# Designing a nanobody against a KOW domain-containing protein

A glycine, with no side chain to shield its backbone, marks this site on a eukaryotic KOW domain-containing protein. Around it, strands offer valine and threonine among acidic and basic side chains, with a charged helix alongside. The binder is a nanobody. Every complex described here is a model, and every binding outcome is a prediction drawn from such models, not a measurement.

Target sequence: MSSPLSKELREKHSVRAMPIRRDDEVTVVRGTYKGREGKVVQVYRKKWVIHIERVTREKVNGASAPIGIHPSNVVINKLKLDHSRQAVLDRKGKKESMQEVSPNNDLSLHDH

Starting nanobody: EVQLVESGGGLVQAGGSLRLSCVASGISLKYGSLAWYRQPPGNERDWVATILDDRTFYADSVKGRFTVSRDNAKNTLYLQMNSLEPEDTATYYCWDNRNRIWGQGTLVTVSS

Co-folded model of the target and the binder:
Amino acid sequence: MSSPLSKELREKHSVRAMPIRRDDEVTVVRGTYKGREGKVVQVYRKKWVIHIERVTREKVNGASAPIGIHPSNVVINKLKLDHSRQAVLDRKGKKESMQEVSPNNDLSLHDH
Amino acid sequence: EVQLVESGGGLVQAGGSLRLSCVASGISLKYGSLAWYRQPPGNERDWVATILDDRTFYADSVKGRFTVSRDNAKNTLYLQMNSLEPEDTATYYCWDNRNRIWGQGTLVTVSS
């Protein structure tokens, strides 16, 4: 259950996506609530949705109810880090950065 | 040390245009999720627009009239406001979600 990383995080860690977790900070990029930002307050793996702080709907009685957002519809802009997650980032980043050879692969200023 | 400073507010006639600036110090605005909010007199702070990397999102009330952009060389977030209406009268704030910082606000008054 993974979400894409922001451009900053992809560049910093050389990782494109990470499993979404509680306390990650995300931006909704698709759907009715696109543009809204917040902290992930709950991850429901069985239902394949997350709940995001302040992304709610108003019930008939005036109370707020959380909106289920699919992880593919958000981008992580700040990761909650711990030792195990940092180890995953380092391993994935090392593997993906090994694919970053010279940037000249597509640079052809050939003069034919 | 970390600051966001808005500027460019003022009095403008309905139908006019205004460009707000938010200059950051102590942090880089090159990446991340940044937003504009506004607080009309006597009301709560409302979301206006968000920029994440190269994607932009707008509240329905401003879509087509407002444009959010970022100048990395000047470390500045902009809000171009066109076709202004009296309902756009508010104090406008920039918001950096990654660092959870507000600017001080800049007042925009749209007269009939």
């Amino acid at each position: 259950m993974s979400s894409p990383l922001s451009k900053e995080l992809r560049e910093k860690h050389s990782v494109r996506a990470m499993p979404i977790r509680r306390d990650d900070e995300v931006t909704v990029v698709r759907g009715t609530y696109k543009g809204r930002e917040g902290k992930v307050v709950q991850v429901y793996r069985k239902k394949w949705v997350i709940h995001i702080e302040r992304v709610t709907r108003e019930k008939v009685n005036g109370a707020s109810a959380p909106i289920g957002i699919h992880p593919s519809n958000v981008v992580i802009n700040k990761l909650k880090l711990d030792h195990s997650r940092q180890a995953v980032l380092d391993r994935k980043g090392k593997k993906e950065s090994m694919q970053e050879v010279s940037p000249n692969n597509d640079l052809s200023l050939h003069d034919h | 040390e970390v600051q966001l400073v808005e500027s460019g507010g003022g009095l403008v006639q309905a139908g006019g245009s205004l460009r707000l600036s938010c200059v950051a110090s102590g942090i880089s605005l090159k990446y991340g999720s940044l937003a504009w909010y506004r607080q009309p007199p006597g009301n709560e702070r409302d979301w206006v627009a968000t920029i994440l990397d190269d994607r932009t999102f707008y509240a329905d009330s401003v879509k087509g009239r407002f444009t959010v952009s970022r100048d990395n060389a000047k470390n500045t977030l902009y809000l171009q406001m066109n076709s202004l209406e009296p309902e756009d009268t508010a104090t406008y704030y920039c918001w950096d979600n990654r660092n959870r910082i507000w600017g001080q606000g800049t007042l925009v008054t749209v007269s009939s």

Numbering runs sequentially along each chain, without an antibody scheme. Initially, the binder's CDR1 reaches target Glu8, Thr27 and Glu37. CDR2 covers target Gly35 and nearby nonpolar surface, and CDR3 pairs arginines with target glutamates. All changes are in the binder. Each design is built on and compared with the reference, the best sequence up to that point.

## Design 1: Arg55→Lys

Arg55→Lys in CDR2 has an essentially neutral predicted effect, and the starting sequence remains the reference. Arginine lies against target Val29 and hydrogen-bonds to its backbone, whereas lysine makes no lasting contact. Binder Trp47 and Asn97 gain hydrogen bonds to the target's Gly35 backbone and Asn77, respectively. Either these compensate or the arginine contributes little.

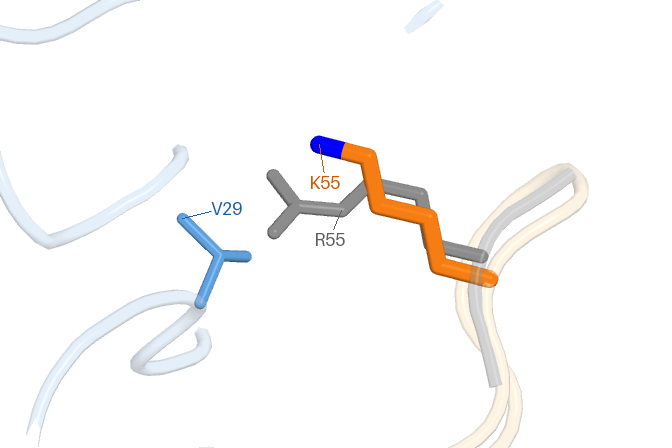
Arg55→Lys beside target Val29, with the old side chain in gray, the new one in orange and target residues in blue. Each close-up shows one of several predicted models, with close polar atoms joined by dashes; the discussion ignores those that don't recur across predictions.

## Design 2: Thr50→Ile, Arg98→His

With Thr50→Ile in CDR2 and Arg98→His in CDR3, the modelled interaction gets much weaker, and neither change is kept. No reliable placement of the binder emerges. Isoleucine lacks the hydroxyl that lets Thr50 bond to the backbone of target Gly35, and mostly neutral histidine is a poor substitute in the salt bridge to target Glu8. Either loss could be responsible.

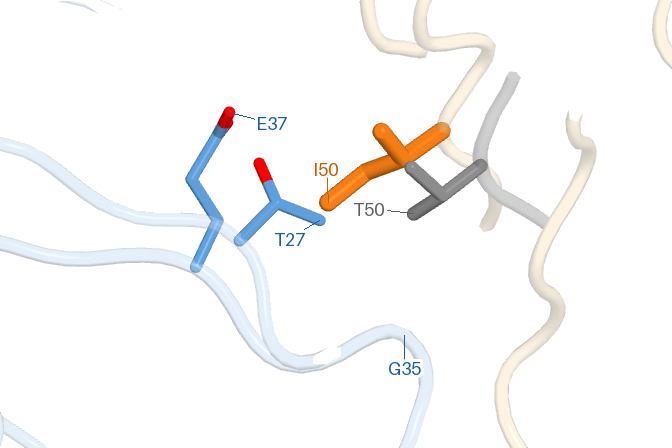
Thr50→Ile with target Thr27, Gly35 and Glu37.

## Design 3: Ser28→Asp, Asp53→Glu, Asn97→Phe

Ser28→Asp, Asp53→Glu and Asn97→Phe, one in each CDR, are together favored by the calculation, and this design becomes the reference. Position 28 has no persistent target contact before or after. The longer binder Glu53 keeps aspartate's contact and backbone hydrogen bond with target Lys7, and adds target Ser6 and the backbone of Glu8. Acidic groups suit such exposed amides at the start of a helix.

Binder Phe97 gives up a hydrogen bond to target Glu25 but spreads across Glu25, Glu37 and Gly38. A ring can rest on glycine and on the carbon stems of glutamates. Both gains are plausible, though neither is isolated.

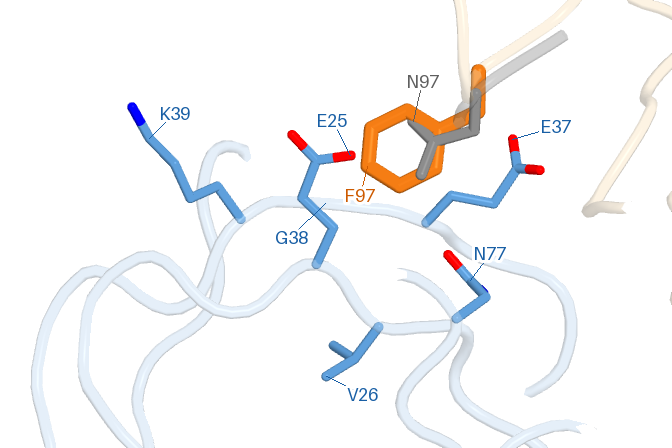
Asn97→Phe among target Glu25, Val26, Glu37, Gly38, Lys39 and Asn77.

## Design 4: Leu52→Lys, Phe97→Ile

Combining Leu52→Lys in CDR2 with Phe97→Ile in CDR3 is computed to be strongly unfavorable, so the reference stands. The binding position becomes uncertain. Lysine would bring a charge to where leucine nestles against target Thr27 and Val75, while branched isoleucine may not cover the target's Gly38 surface as the flat ring does.

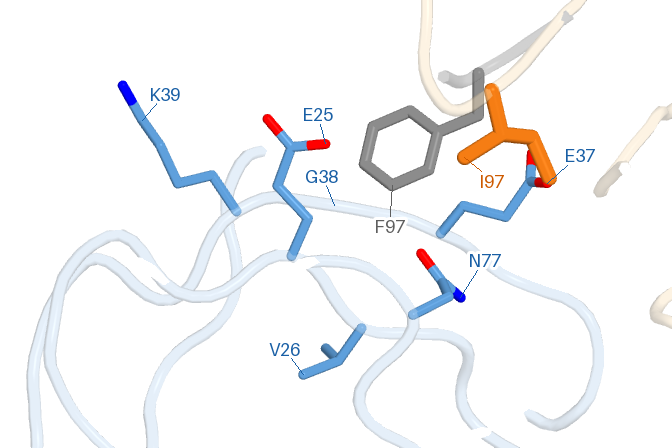
Phe97→Ile overlaid on the reference pose, near target Glu25, Glu37 and Gly38.

## Design 5: Gly32→Ala, Arg98→Leu, Arg100→Pro

The design carrying Gly32→Ala in CDR1 with Arg98→Leu and Arg100→Pro in CDR3 is expected to be a far weaker binder and is dropped. Its pose is unresolved. Binder Gly32 only grazes target Glu8, but Arg98 forms a salt bridge with it, and Arg100 pairs with target Glu25 and Glu53. Removing both positive charges probably suits this acidic surface poorly, although alanine or proline could also distort a loop.

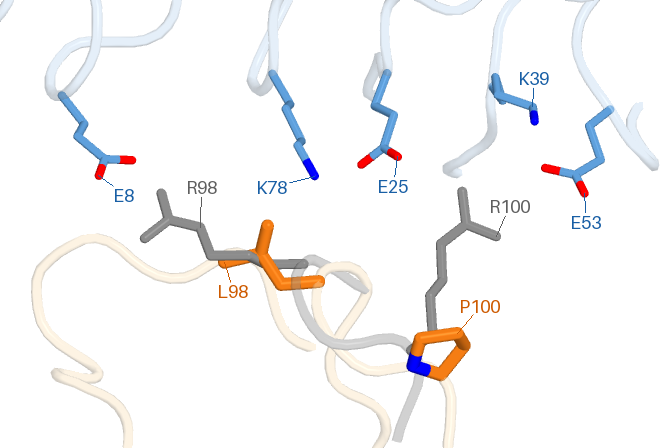
Arg98→Leu and Arg100→Pro overlaid on the reference pose, near target Glu8, Glu25 and Glu53.

## Design 6: Arg55→Pro

For Arg55→Pro in CDR2, the predicted effect is strongly negative, and the change is discarded. The reference arginine touches target Val29, while the proline variant has no dependable pose. Since lysine is tolerated without that contact, the likelier problem is proline's rigid backbone reshaping CDR2.

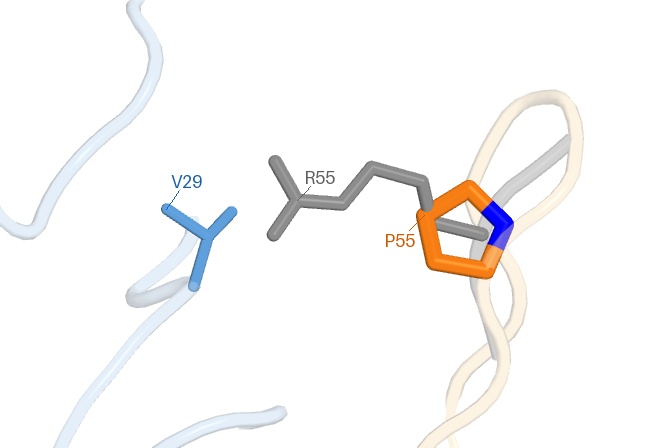
Arg55→Pro beside target Val29.

## Design 7: Glu53→Gln, Phe97→Asn

Glu53→Gln in CDR2 and Phe97→Asn in CDR3 are heavily disfavored by the calculation, leaving the reference in place. Neutral glutamine still touches target Lys7 but loses Ser6 and the backbone hydrogen bonds. Asparagine retains only target Glu37, which binder Ser33 no longer rests against. Both regions that expand in Design 3 thus shrink, and their shares of the loss cannot be separated.

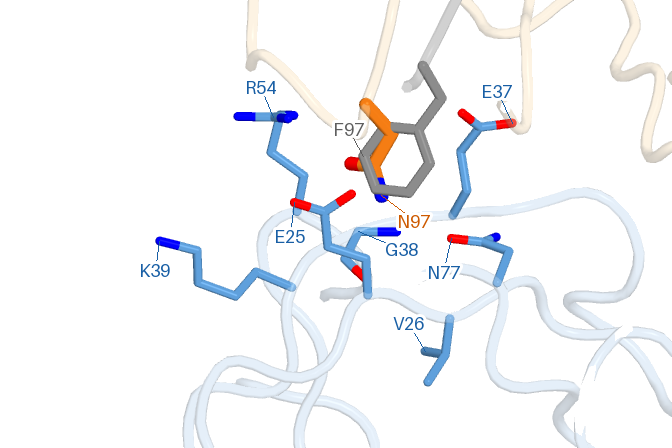
Phe97→Asn with target Glu25, Glu37, Gly38 and neighboring residues.

## Design 8: Thr50→Tyr, Leu52→Tyr, Phe97→Pro

Thr50→Tyr and Leu52→Tyr in CDR2, with Phe97→Pro in CDR3, make the modelled interaction far weaker and are not retained. The model settles on no trustworthy arrangement. Tyrosines may be too bulky where threonine meets target Gly35 and Glu37 and leucine meets Thr27 and Val75. Proline also removes the ring over target Gly38 and constrains CDR3.

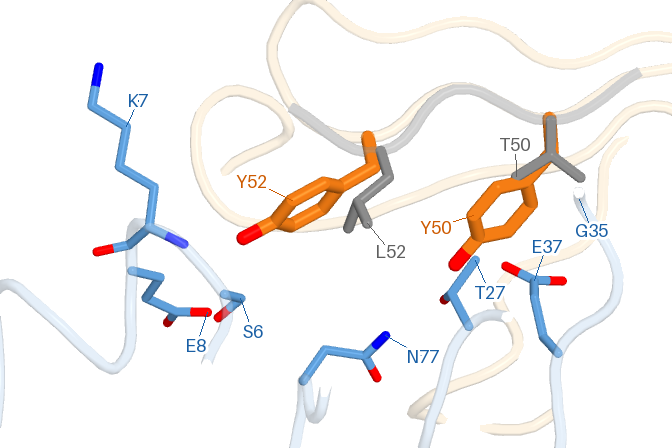
Thr50→Tyr and Leu52→Tyr overlaid on the reference pose, near target Thr27, Gly35 and Glu37.

## Design 9: Phe57→Glu

On its own, Phe57→Glu in CDR2 is computed to be highly unfavorable, so phenylalanine stays. The ring covers target Val29, Lys34 and Gly35, and with glutamate the binder cannot be placed reliably. Although the lysine might seem to invite an acid, this patch appears to need nonpolar coverage more than an opposite charge.

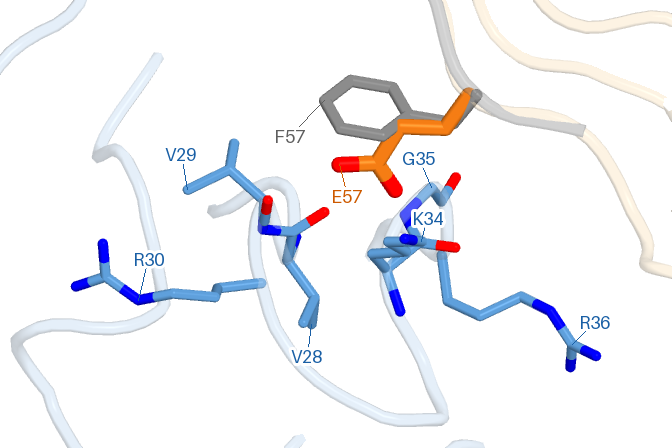
Phe57→Glu overlaid on the reference pose, near target Val29, Lys34 and Gly35.

## Design 10: Tyr31→Val, Leu52→Lys, Phe57→Met

Tyr31→Val in CDR1, together with Leu52→Lys and Phe57→Met in CDR2, gives a large negative predicted effect, and the reference holds. No clear docking results. Valine shortens the side chain that leans on target Glu8, lysine again brings charge toward target Val75, and flexible methionine replaces the ring over target Gly35. Any of these could contribute.

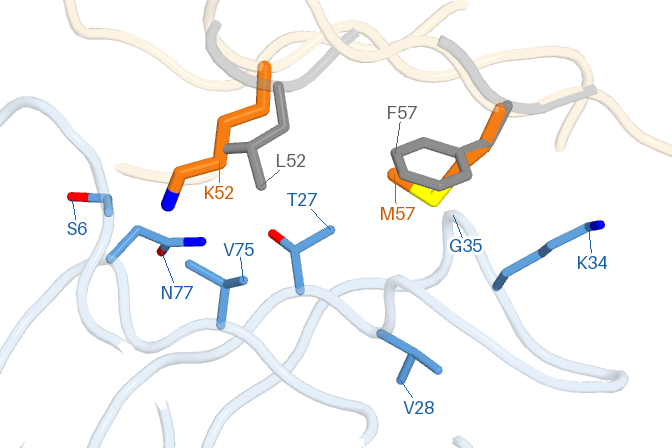
Leu52→Lys and Phe57→Met overlaid on the reference pose, near target Thr27, Lys34, Gly35 and Val75.

## Design 11: Thr50→Ala

The Thr50→Ala variant in CDR2 is expected to be a much weaker binder and is set aside. Its placement is unreliable. Threonine fits against target Gly35 and Glu37 and hydrogen-bonds to the glycine's backbone, which alanine's methyl group cannot do. Taken with the isoleucine and tyrosine designs, this suggests that both a hydroxyl and a compact shape matter.

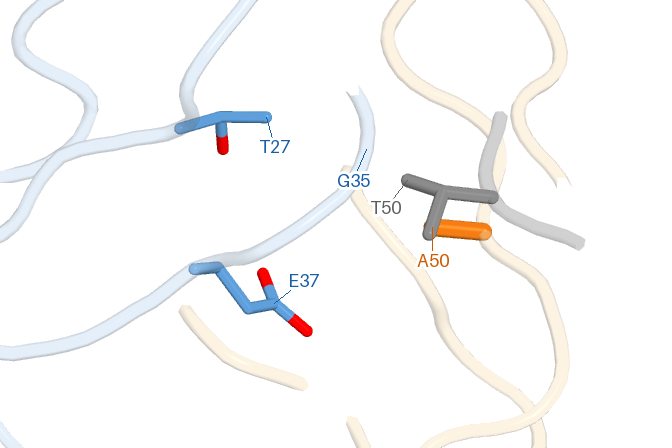
Thr50→Ala with target Thr27, Gly35 and Glu37.

## Design 12: Arg55→Leu, Arg98→Asn

With Arg55→Leu in CDR2 and Arg98→Asn in CDR3, the modelled interaction gets stronger, making this the new reference. Leucine only brushes target Val29, which arginine lies against. Asparagine trades the salt bridge to target Glu8 for hydrogen bonds to target Glu25 and Asn77 and contact with Lys78.

Meanwhile, binder Arg100 loses its salt bridge to target Glu53 but also leaves the like charge of target Arg54, and binder Ser33 rests less closely on target Glu37. An amide that both donates and accepts hydrogen bonds may suit this mixed polar patch, but the credit belongs to the pair of changes.

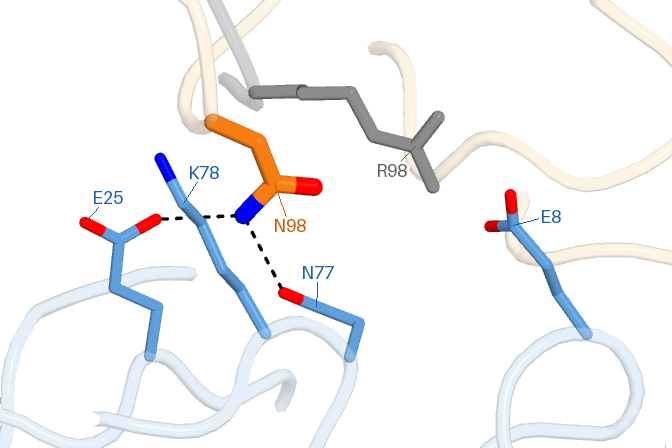
Arg98→Asn with target Glu8, Glu25, Asn77 and Lys78.

## Design 13: Phe57→Ser, Phe97→Tyr

The calculation strongly disfavors Phe57→Ser in CDR2 paired with Phe97→Tyr in CDR3, and both phenylalanines remain. The variant lacks a credible pose. Serine is too small to cover target Val29, Lys34 and Gly35, while tyrosine adds a hydroxyl to the ring spanning target Glu25, Glu37, Gly38 and Lys39. Losing the ring at 57 may be explanation enough, so tyrosine's own effect is unknown.

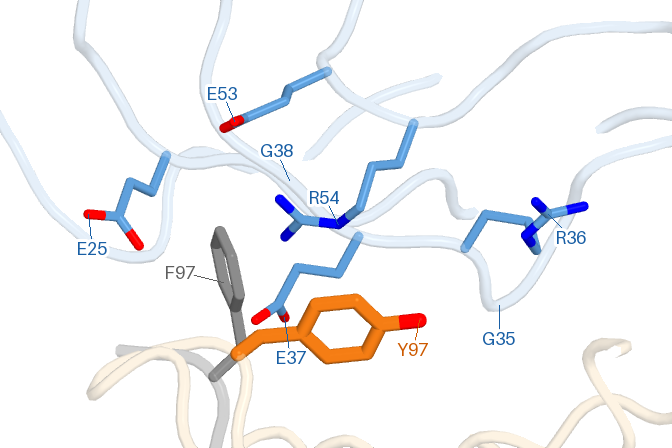
Phe97→Tyr near target Glu25, Glu37 and Gly38.

## Design 14: Ser33→Gly, Arg100→Tyr

The predicted effect of Ser33→Gly in CDR1 with Arg100→Tyr in CDR3 is sharply negative, and the reference is unchanged. The binder's position is again poorly defined. Glycine cannot supply serine's side-chain hydrogen bonds to target Thr27 and Glu37, nor can tyrosine form arginine's salt bridge to target Glu25. Either polar anchor may be important.

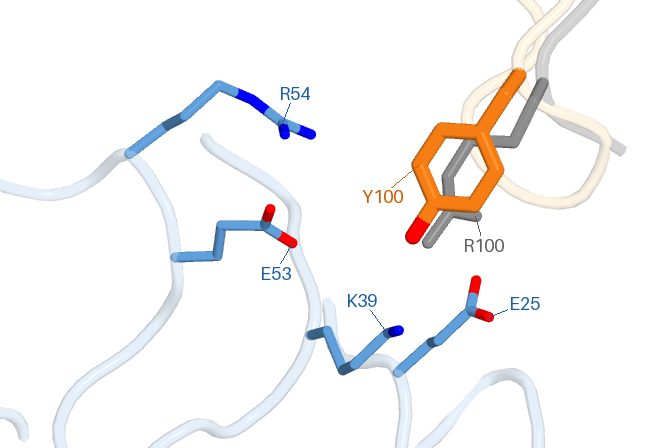
Arg100→Tyr with target Glu25, Lys39, Glu53 and Arg54.

## Design 15: Phe97→Asn, Asn98→Val

Phe97→Asn and Asn98→Val, neighbors in CDR3, are computed to be very unfavorable and are not carried forward. Binder Asn97 touches target Glu37 and bonds to Asn77 but abandons the rest of the ring's footprint. Valine touches target Asn77 without the former hydrogen bonds to it and Glu25. Binder Glu53 also loses target Ser6 and the Glu8 backbone. New hydrogen bonds from binder Trp47 and Trp95 to target Gly35 and Glu37 apparently cannot compensate.

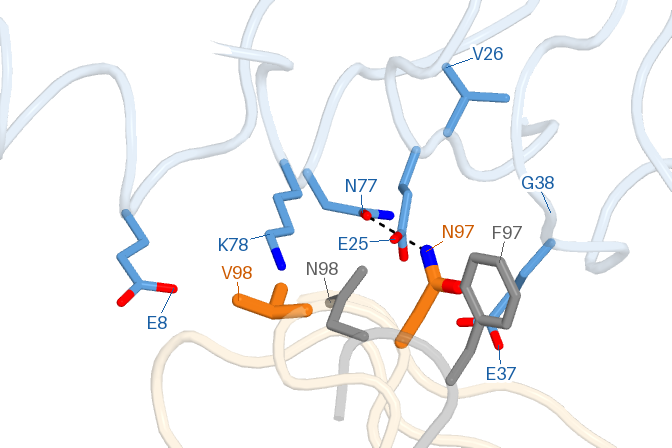
Phe97→Asn and Asn98→Val near target Glu25, Glu37, Gly38, Asn77 and Lys78.

## Design 16: Leu34→Phe

Leu34→Phe in CDR1 yields what is expected to be a stronger binder, which becomes the reference. Both side chains make only marginal contact with target Glu37, so the contacts do not explain the gain. The larger residue might steady the nanobody's interior beside Ser33, but that is conjecture.

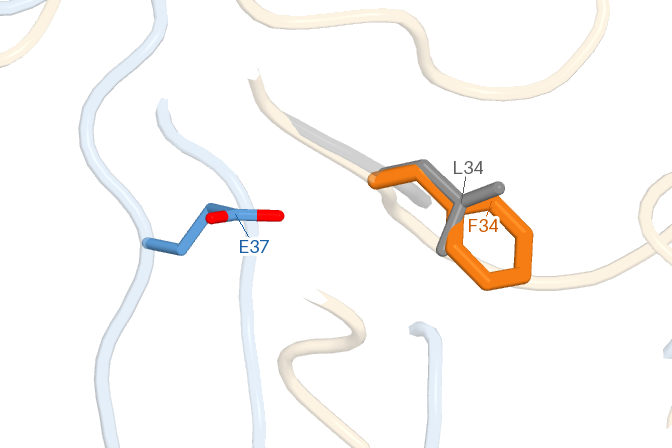
Leu34→Phe near target Glu37.

## Design 17: Asn98→Glu

After Asn98→Glu in CDR3, the modelled interaction is much weaker, so asparagine is kept. Glutamate touches target Lys78 but loses the hydrogen bonds to target Glu25 and Asn77. A carboxylate cannot donate as the amide does, and Glu25 probably repels it.

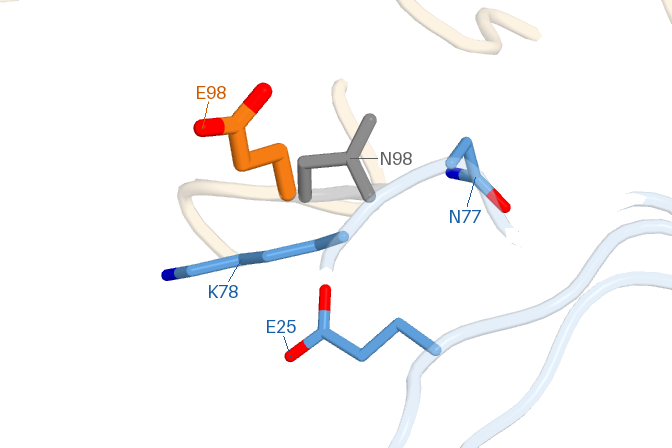
Asn98→Glu with target Glu25, Asn77 and Lys78.

## Design 18: Leu55→His, Phe57→His

Leu55→His and Phe57→His in CDR2 have a strongly negative predicted effect and are not adopted. No convincing pose remains. Both reference residues lie against target Val29, with phenylalanine extending over Lys34 and Gly35. Smaller, more polar histidine probably covers that patch poorly at 57, while its effect at 55 is not isolated.

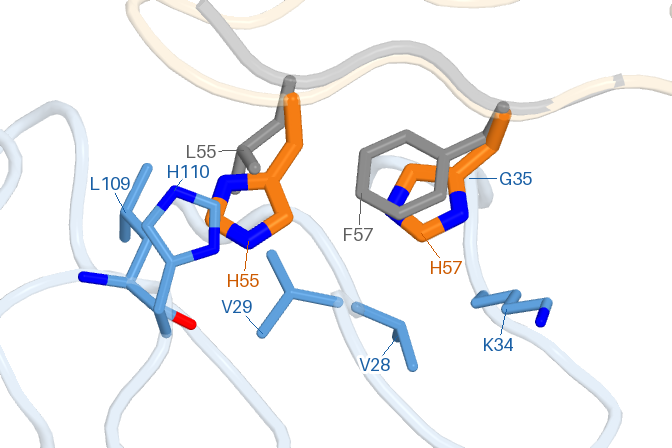
Leu55→His and Phe57→His overlaid on the reference pose, near target Val29, Lys34 and Gly35.

## What the predictions favor

Design 16 is the best overall, with a confidently modelled interface and much stronger predicted binding than the start. It carries Ser28→Asp, Leu34→Phe, Asp53→Glu, Arg55→Leu, Asn97→Phe and Arg98→Asn.

Final nanobody: EVQLVESGGGLVQAGGSLRLSCVASGIDLKYGSFAWYRQPPGNERDWVATILEDLTFYADSVKGRFTVSRDNAKNTLYLQMNSLEPEDTATYYCWDFNNRIWGQGTLVTVSS

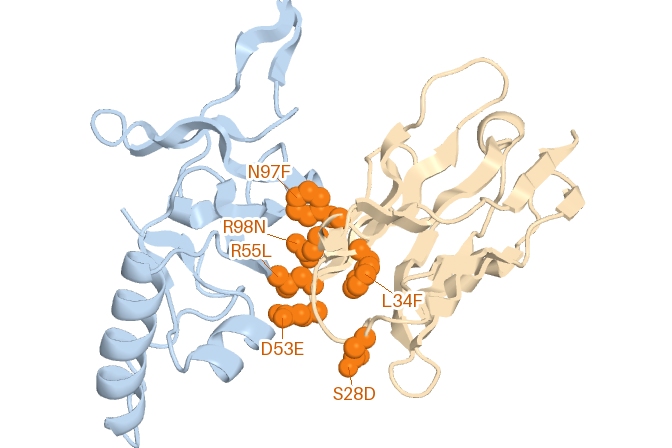
The final complex, with the target in pale blue, the binder in pale orange and side chains that differ from the start as orange spheres.

Single changes give the clearest guidance. The predictions favor a compact hydroxyl residue, threonine, at binder position 50 to bond with the backbone of target Gly35. They favor phenylalanine at 57 over target Val29, Lys34 and Gly35, and asparagine at 98 toward target Glu25 and Asn77. Phenylalanine at 34 is also preferred, for reasons that remain unclear.

Combined changes offer less direct support for binder Phe97 over target Gly38 and its neighboring glutamates, Leu52 against target Thr27 and Val75, and Glu53 at the backbone of target Lys7 and Glu8. The same holds for binder Ser33 bonding to target Thr27 and Glu37, and binder Arg100 pairing with target Glu25.

Position 55 accepts arginine, lysine or leucine in the backgrounds tried, but the models argue against proline there. They also disfavor alanine at 50 and glutamate at 57 or 98. A nearby target lysine is not reason enough to add an acid where it would displace nonpolar coverage or a hydrogen-bond donor.